RaiA binder notes: a nanobody, swap by swap

The target is the ribosome-associated translation inhibitor RaiA from a Gemmatimonadota bacterium.

Target sequence: MRVQFAARRCSVPDSIRERAEELVGALSRFDGRMSSADVVFEEDKRVQKVEVILHIDGASPVVASAEDGEFRVALDRVVDRAARMLRRARSRASDHKAPSVSSRGDLPE

Starting nanobody, with both chains numbered sequentially: QVQLVETGGGLVQPGGSLRLSCTASGFSGDIVTATWYRQAPGKQRELVAVIIIPAGLTNYTDSVRGRFTISRDNTKNMVYLQMNSLKPEDTAVYYCNVDRGKSWGQGTQVTVSS

Every structure and every outcome on this page is a model's prediction, not a laboratory measurement.

Trial 1 makes the swaps T33S and P54A in the starting design, which is the first running best. The binder bearing T33S and P54A is predicted to stick to the target far worse than the running best. In the starting design, Thr33 in CDR1 sits against the target's Leu23 and Ala26, while Pro54 in CDR2 rests on the target's Leu23 and Asp76. With both swaps in place, the model no longer settles on a trustworthy placement, so there are no new contacts to read. Both new side chains are smaller, which may leave less surface to hold this patch, but the trial can't say which swap matters more. Neither is kept.

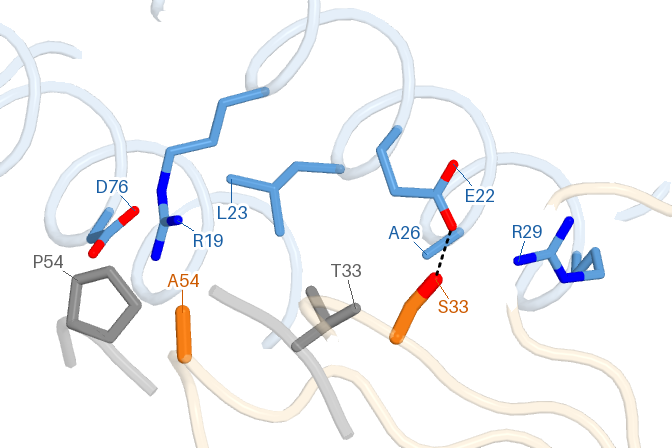
Close-up of T33S and P54A, old side chains gray, new ones orange, and the target's Arg19, Glu22, Leu23, Ala26, Arg29 and Asp76 blue. Only one of the repeated predictions is pictured each time, with dashes for its possible hydrogen bonds; the description keeps to bonds found in a majority of the models.

Trial 2 brings in T33Y, V50I, L57R and V98Q together. Against the target, this variant is predicted to perform far worse than the running best. Before the swaps, Val50 in CDR2 lies on the target's Arg29, and Leu57, also in CDR2, covers Phe30, Asp80, Ala83 and Arg84 of the target. Thr33 holds its place by Leu23 and Ala26, and Val98 in CDR3 makes only a marginal contact with Glu22. Afterwards the pose is too uncertain to interpret. One likely problem is L57R, which puts a positive charge close to the target's own Arg84. The running best is unchanged.

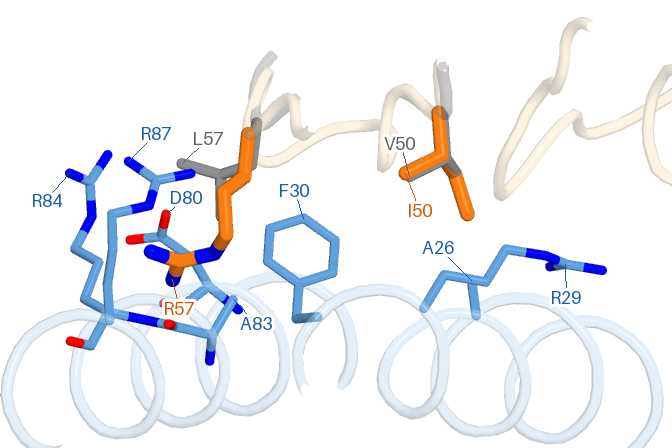
Close-up of L57R and V50I, with the variant laid onto the earlier design's pose and the target's Ala26, Arg29, Phe30, Asp80, Ala83, Arg84 and Arg87 shown.

Trial 3 combines T35S, V50Y, L57G and V98I. Introducing these swaps is predicted to lower the binder's affinity for the target by a large margin. Thr35 in CDR1 and Val98 start with only slight contacts, to the target's Arg29 and Glu22 respectively. Val50 and Leu57 do more, covering Arg29 and the Phe30 to Arg84 patch. The model offers no reliable pose for the variant. Glycine has no side chain to cover that patch, which may explain part of the loss, though four swaps came together. None is carried forward.

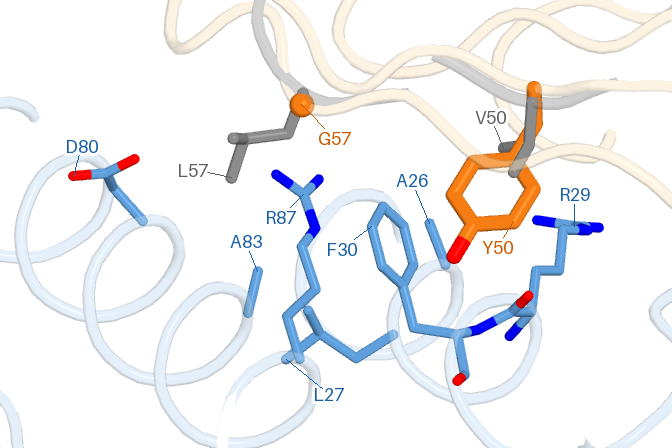
Close-up of L57G and V50Y, with the variant laid onto the earlier design's pose and the target's Ala26, Leu27, Arg29, Phe30, Asp80, Ala83 and Arg87 shown.

Trial 4 tests V32F, I52M, L57S and G101I. The binder bearing them is predicted to stick to the target far worse than the running best. Val32 in CDR1 starts against the target's Arg19, Glu22 and Leu23. Ile52 in CDR2 sits in a greasy group made by the target's Ala26, Leu27, Phe30 and Val79, and Leu57 lies beside it on Phe30. Gly101 in CDR3 only grazes the target's Pro108. No dependable placement comes back for the variant. Serine at 57 is small and polar, so it probably covers Phe30 poorly, but the other swaps could share the blame. The starting design remains the running best.

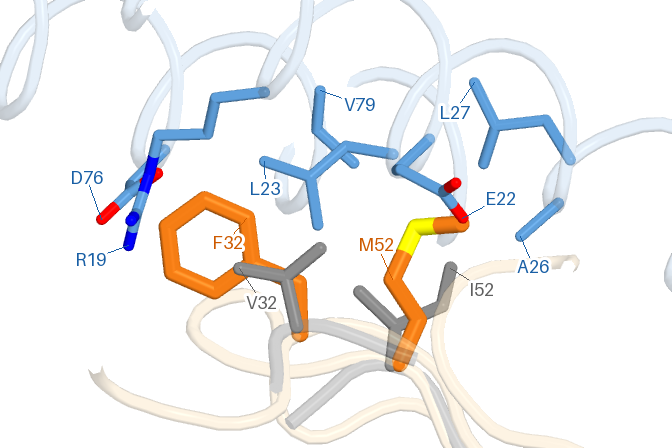
Close-up of I52M and V32F, with the variant laid onto the earlier design's pose and the target's Arg19, Glu22, Leu23, Ala26, Leu27, Asp76 and Val79 shown.

Trial 5 pairs V32T with R100Y. Against the target, the variant is predicted to perform far worse than the running best. Arg100 in CDR3 begins with a salt bridge to the target's Glu21 and Glu22, and Val32 lies against Arg19, Glu22 and Leu23. The model can't place the variant with any certainty. Threonine is more polar than valine and may suit the target's Leu23 less well, while tyrosine can't form the salt bridge. The trial doesn't separate the two effects, and both swaps are dropped.

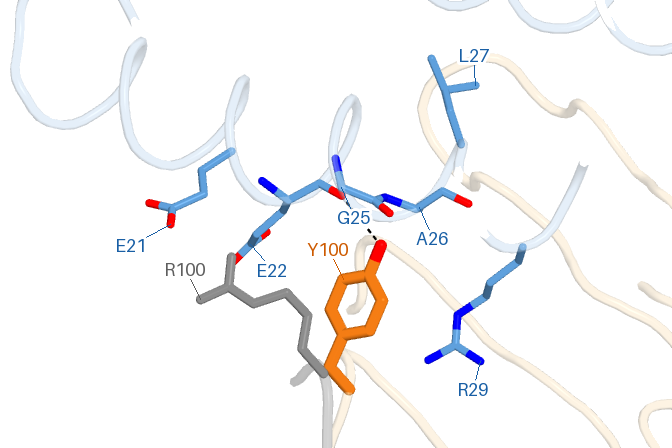
Close-up of R100Y, with the target's Glu21, Glu22, Gly25, Ala26, Leu27 and Arg29 shown.

Trial 6 applies I52E, A55H, T58A and R100S. Introducing them is predicted to lower the binder's affinity for the target greatly. Ile52 starts among nonpolar target residues, Ala55 in CDR2 lies on the target's Asp80, and the backbone of Thr58 hydrogen-bonds to the target's Arg87. Arg100 still holds its salt bridge. All of these contacts go unread in the variant, whose pose is not reliable. The plainest suspect is I52E, since a charged side chain is a poor match for Ala26, Leu27, Phe30 and Val79. The running best stays as it was.

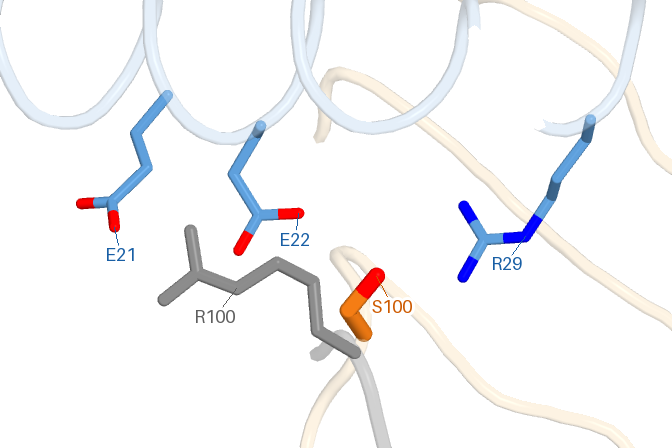
Close-up of R100S, with the variant laid onto the earlier design's pose and the target's Glu21, Glu22 and Arg29 shown.

Trial 7 makes one swap, P54I. The binder bearing P54I is predicted to stick to the target far worse than the running best. Pro54 touches the target's Leu23 and Asp76, and its replacement leaves the model without a convincing pose. Because this swap is alone, the loss belongs to it. Isoleucine is also nonpolar, so greasiness by itself doesn't explain the result, and the contacts don't say what does. Pro54 stays.

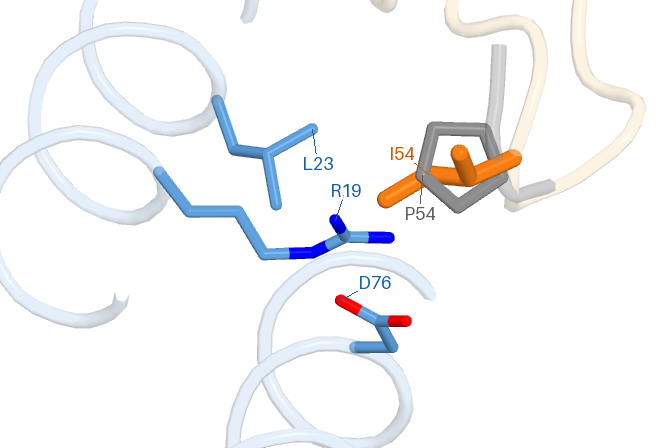
Close-up of P54I, with the target's Arg19, Leu23 and Asp76 shown.

Trial 8 also makes one swap, I52P. Against the target, the I52P variant is predicted to perform far worse than the running best. Ile52 is the residue set among the target's Ala26, Leu27, Phe30 and Val79, and with proline there the model loses confidence in the whole placement. Proline's smaller side chain may fill this greasy site less well. Ile52 stays.

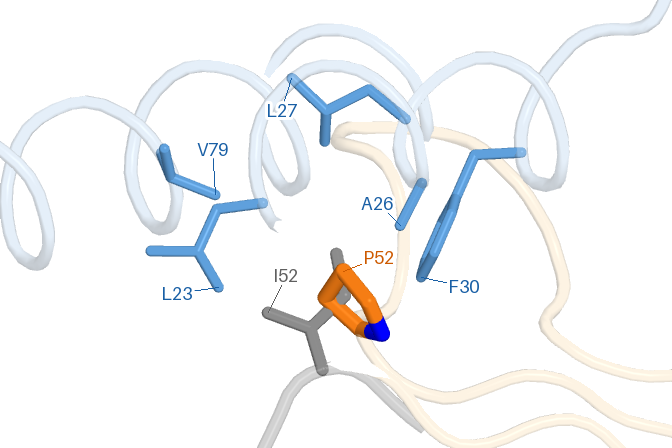
Close-up of I52P, with the variant laid onto the earlier design's pose and the target's Leu23, Ala26, Leu27, Phe30 and Val79 shown.

Trial 9 brings together I52L, T58N, V98S and R100H. Introducing them is predicted to lower the binder's affinity for the target. This time there is a pose to read, and it has shifted. Leu52 keeps only Phe30 of the four target residues that Ile52 touched, Asn58 no longer makes the backbone hydrogen bond to Arg87, and His100 has just a faint contact with Glu22 in place of the salt bridge. Ser98 has no lasting contact, and Thr33 loses Leu23 and Ala26. A new salt bridge from the binder's Asp30 to the target's Arg72, and a new contact between Val50 and Phe30, apparently don't make up for this. The swaps are not kept.

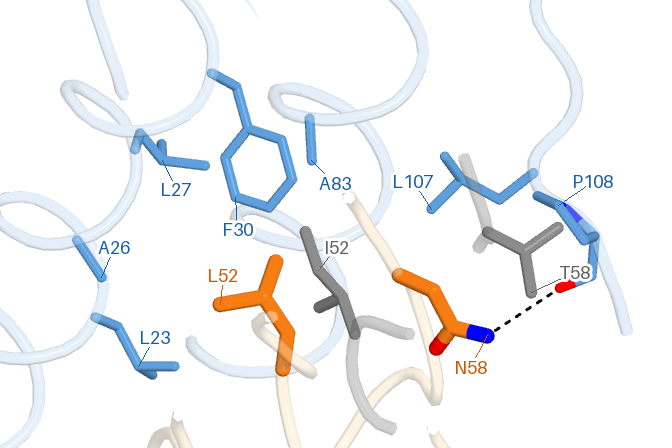
Close-up of I52L and T58N, with the target's Leu23, Ala26, Leu27, Phe30, Ala83, Leu107 and Pro108 shown.

Trial 10 pairs T58L with N59D. The binder bearing both is predicted to stick to the target far worse than the running best. Thr58 starts with its backbone hydrogen bond to Arg87. Next to it, the side chain of Asn59 hydrogen-bonds to the backbone of the target's Arg29 and also rests on Phe30. The variant has no pose worth trusting. Aspartate is close to asparagine in size but carries a negative charge, which may upset that hydrogen bond, though T58L could equally be at fault. Both original residues remain.

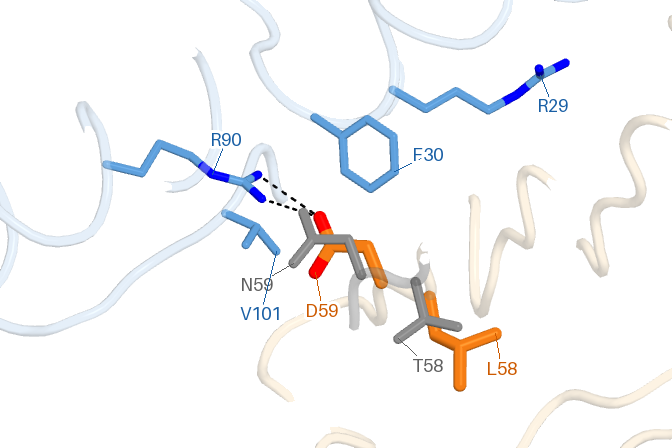
Close-up of N59D and T58L, with the target's Arg29, Phe30, Arg90 and Val101 shown.

Trial 11 makes the single swap R100K. Against the target, the R100K variant is predicted to perform worse than the running best. Lysine keeps the positive charge, yet the salt bridge to Glu21 and Glu22 disappears, leaving weak contacts with the target's Glu18 and Glu22. Val50 gains Phe30 without rescuing the design. It seems that a positive charge at position 100 is not enough unless it also holds the glutamates firmly. Arg100 stays for now.

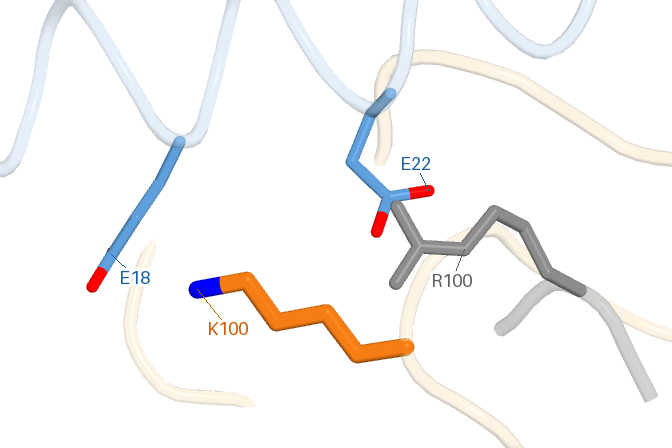
Close-up of R100K, with the old binder laid onto the new pose and the target's Glu18 and Glu22 shown.

Trial 12 combines L57I and R100S. Introducing them is predicted to raise the binder's affinity for the target. Ile57 still covers Phe30, Ala83 and Arg84, and it trades Asp80 for Arg87. Ser100 gives up the salt bridge but hydrogen-bonds to the target's Glu22 through both its backbone and its side chain. Val50 also reaches Phe30, while Val32 loses Arg19 and Tyr37, a framework residue, loses its hydrogen bond to Arg29. A small polar side chain may suit Glu22 here, but the gain can't be assigned to either swap alone. Both are carried into the new running best.

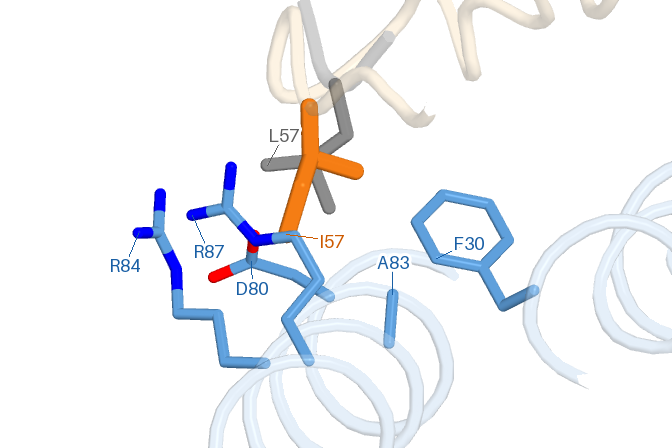
Close-up of L57I, with the target's Phe30, Asp80, Ala83, Arg84 and Arg87 shown.

Trial 13 makes one swap, D99N. The binder bearing D99N is predicted to stick to the target better than the running best. Asp99 in CDR3 lies against the target's Glu22, so two negative charges sit close together. Asn99 touches Glu22 only lightly, but it is neutral. Relief from that repulsion is the likely reason, and the swap stands alone, so the gain is its own. Asn99 joins the running best.

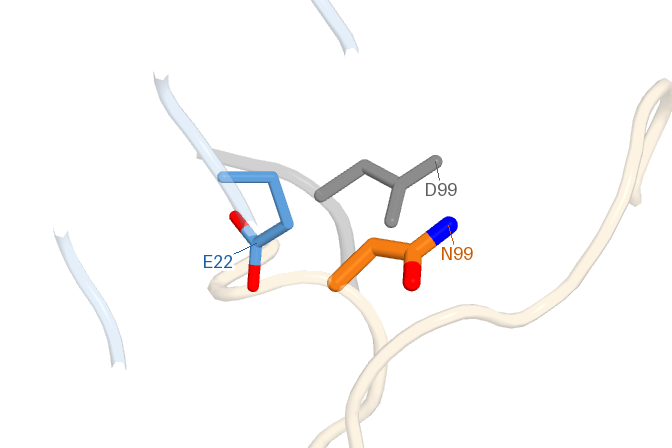
Close-up of D99N, with the target's Glu22 shown.

Trial 14 applies V50N, I52F, I57L and T58P, with I57L restoring the starting residue at 57. Against the target, this variant is predicted to perform far worse than the running best. Before the swaps, Val50 lies on Arg29 and Phe30, Ile52 on Ala26, Phe30 and Val79, and Ile57 on Phe30, Ala83, Arg84 and Arg87. Thr58 has only light contacts with Phe30 and Arg87. The model gives no firm pose afterwards. Phenylalanine is bulkier than isoleucine and may not fit at 52, though any of the four could contribute. Ile57 and the other three residues are retained.

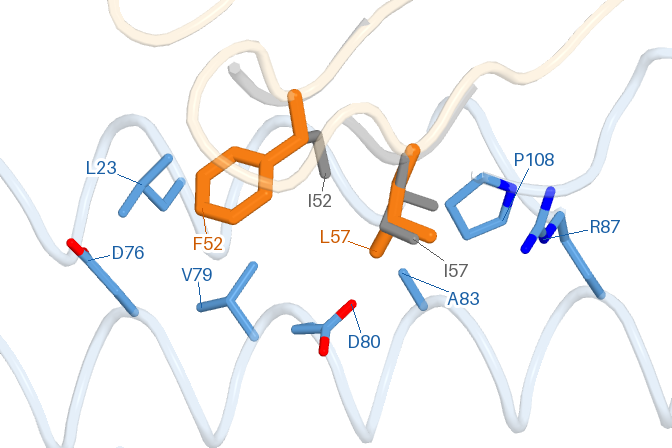
Close-up of I52F and I57L, with the variant laid onto the earlier design's pose and the target's Leu23, Asp76, Val79, Asp80, Ala83, Arg87 and Pro108 shown.

Trial 15 pairs V32L with K102G. Introducing them is predicted to keep the binder's affinity for the target about where it was. Leu32 touches Arg19 and Glu22, where Val32 touched Glu22 and Leu23. Position 102 in CDR3 has no steady contact with the target either before or after. Valine and leucine are both nonpolar, so an even trade is plausible. Neither swap is carried forward.

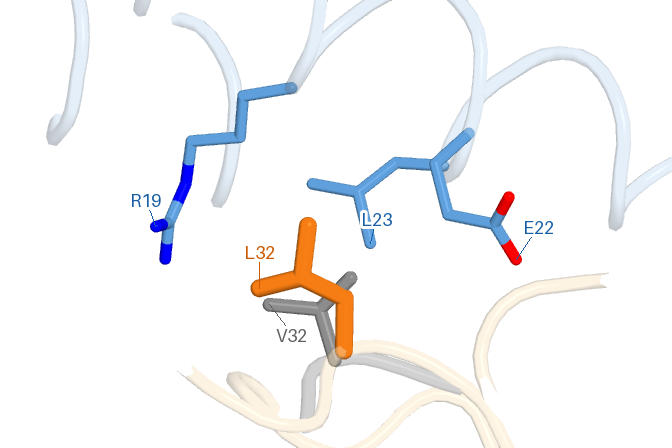
Close-up of V32L, with the target's Arg19, Glu22 and Leu23 shown.

Trial 16 brings in D30E, V32L, T33F and A55I. The binder bearing them is predicted to stick to the target better than the running best. Glu30 in CDR1 forms a salt bridge with the target's Arg19, which Asp30 barely reached. Leu32 covers Arg19 and Glu22. Phe33 gives up Thr33's hydrogen bond to Glu22 but lies across Glu22, Ala26 and Arg29, and Ile55 spreads from Asp80 to Asp76 and Val79. The pose shifts, and some contacts go: the hydrogen bonds from Thr35 and Ser100 to Arg29, and Pro54's contact with Asp76. Broader nonpolar cover plus the new salt bridge may outweigh these losses, but the four swaps can't be ranked. All four are kept.

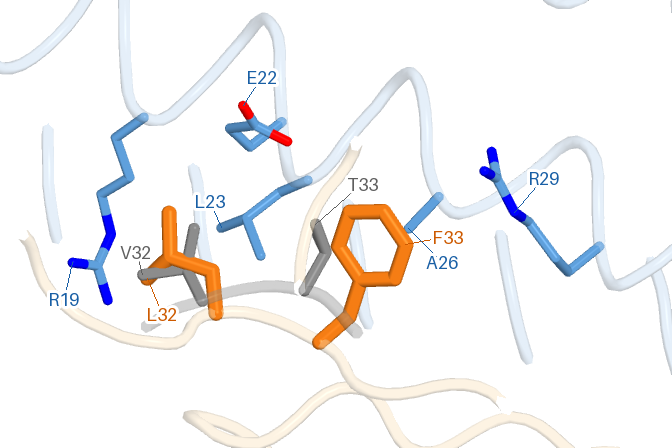
Close-up of T33F and V32L, with the target's Arg19, Glu22, Leu23, Ala26 and Arg29 shown.

This last running best is the best design overall, predicted to bind far better than the starting one. It carries D30E, V32L, T33F, A55I, L57I, D99N and R100S.

Final sequence: QVQLVETGGGLVQPGGSLRLSCTASGFSGEILFATWYRQAPGKQRELVAVIIIPIGITNYTDSVRGRFTISRDNTKNMVYLQMNSLKPEDTAVYYCNVNSGKSWGQGTQVTVSS

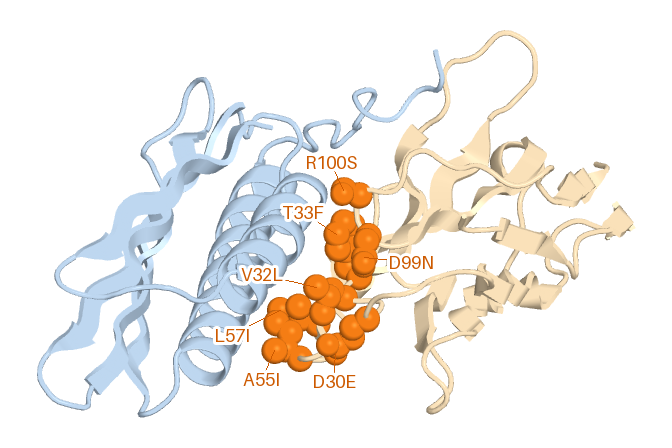
The whole final complex, target pale blue and binder pale orange, with the side chains that differ from the start as orange spheres.

What this target wants, as far as the predictions go, is a greasy CDR2 flanked by loops that respect its charges. At the center, they favor isoleucine at 52, against the target's Ala26, Phe30 and Val79. Proline there fails by itself, and leucine, methionine, phenylalanine and glutamate appear only in losing groups. They also favor keeping Pro54, since isoleucine alone is costly there. Position 57 appears to want a branched nonpolar side chain over Phe30 and Ala83. Isoleucine and leucine both serve, while arginine, glycine and serine occur only in losing groups. Val50, Thr58 and Asn59 are best left alone, although every swap tried at them came with others.

Around the target's Glu22, the predictions favor a neutral residue at 99, the clearest single gain. Serine at 100 works in the final design, yet it also appears in a losing group, so its value depends on its surroundings. Lysine at 100 is worth avoiding. In CDR1, glutamate at 30 can pair with the target's Arg19, and leucine at 32 and phenylalanine at 33 add nonpolar cover, as does isoleucine at 55 in CDR2. That support is shared among swaps made together, so each remains a reasonable first choice rather than a settled rule.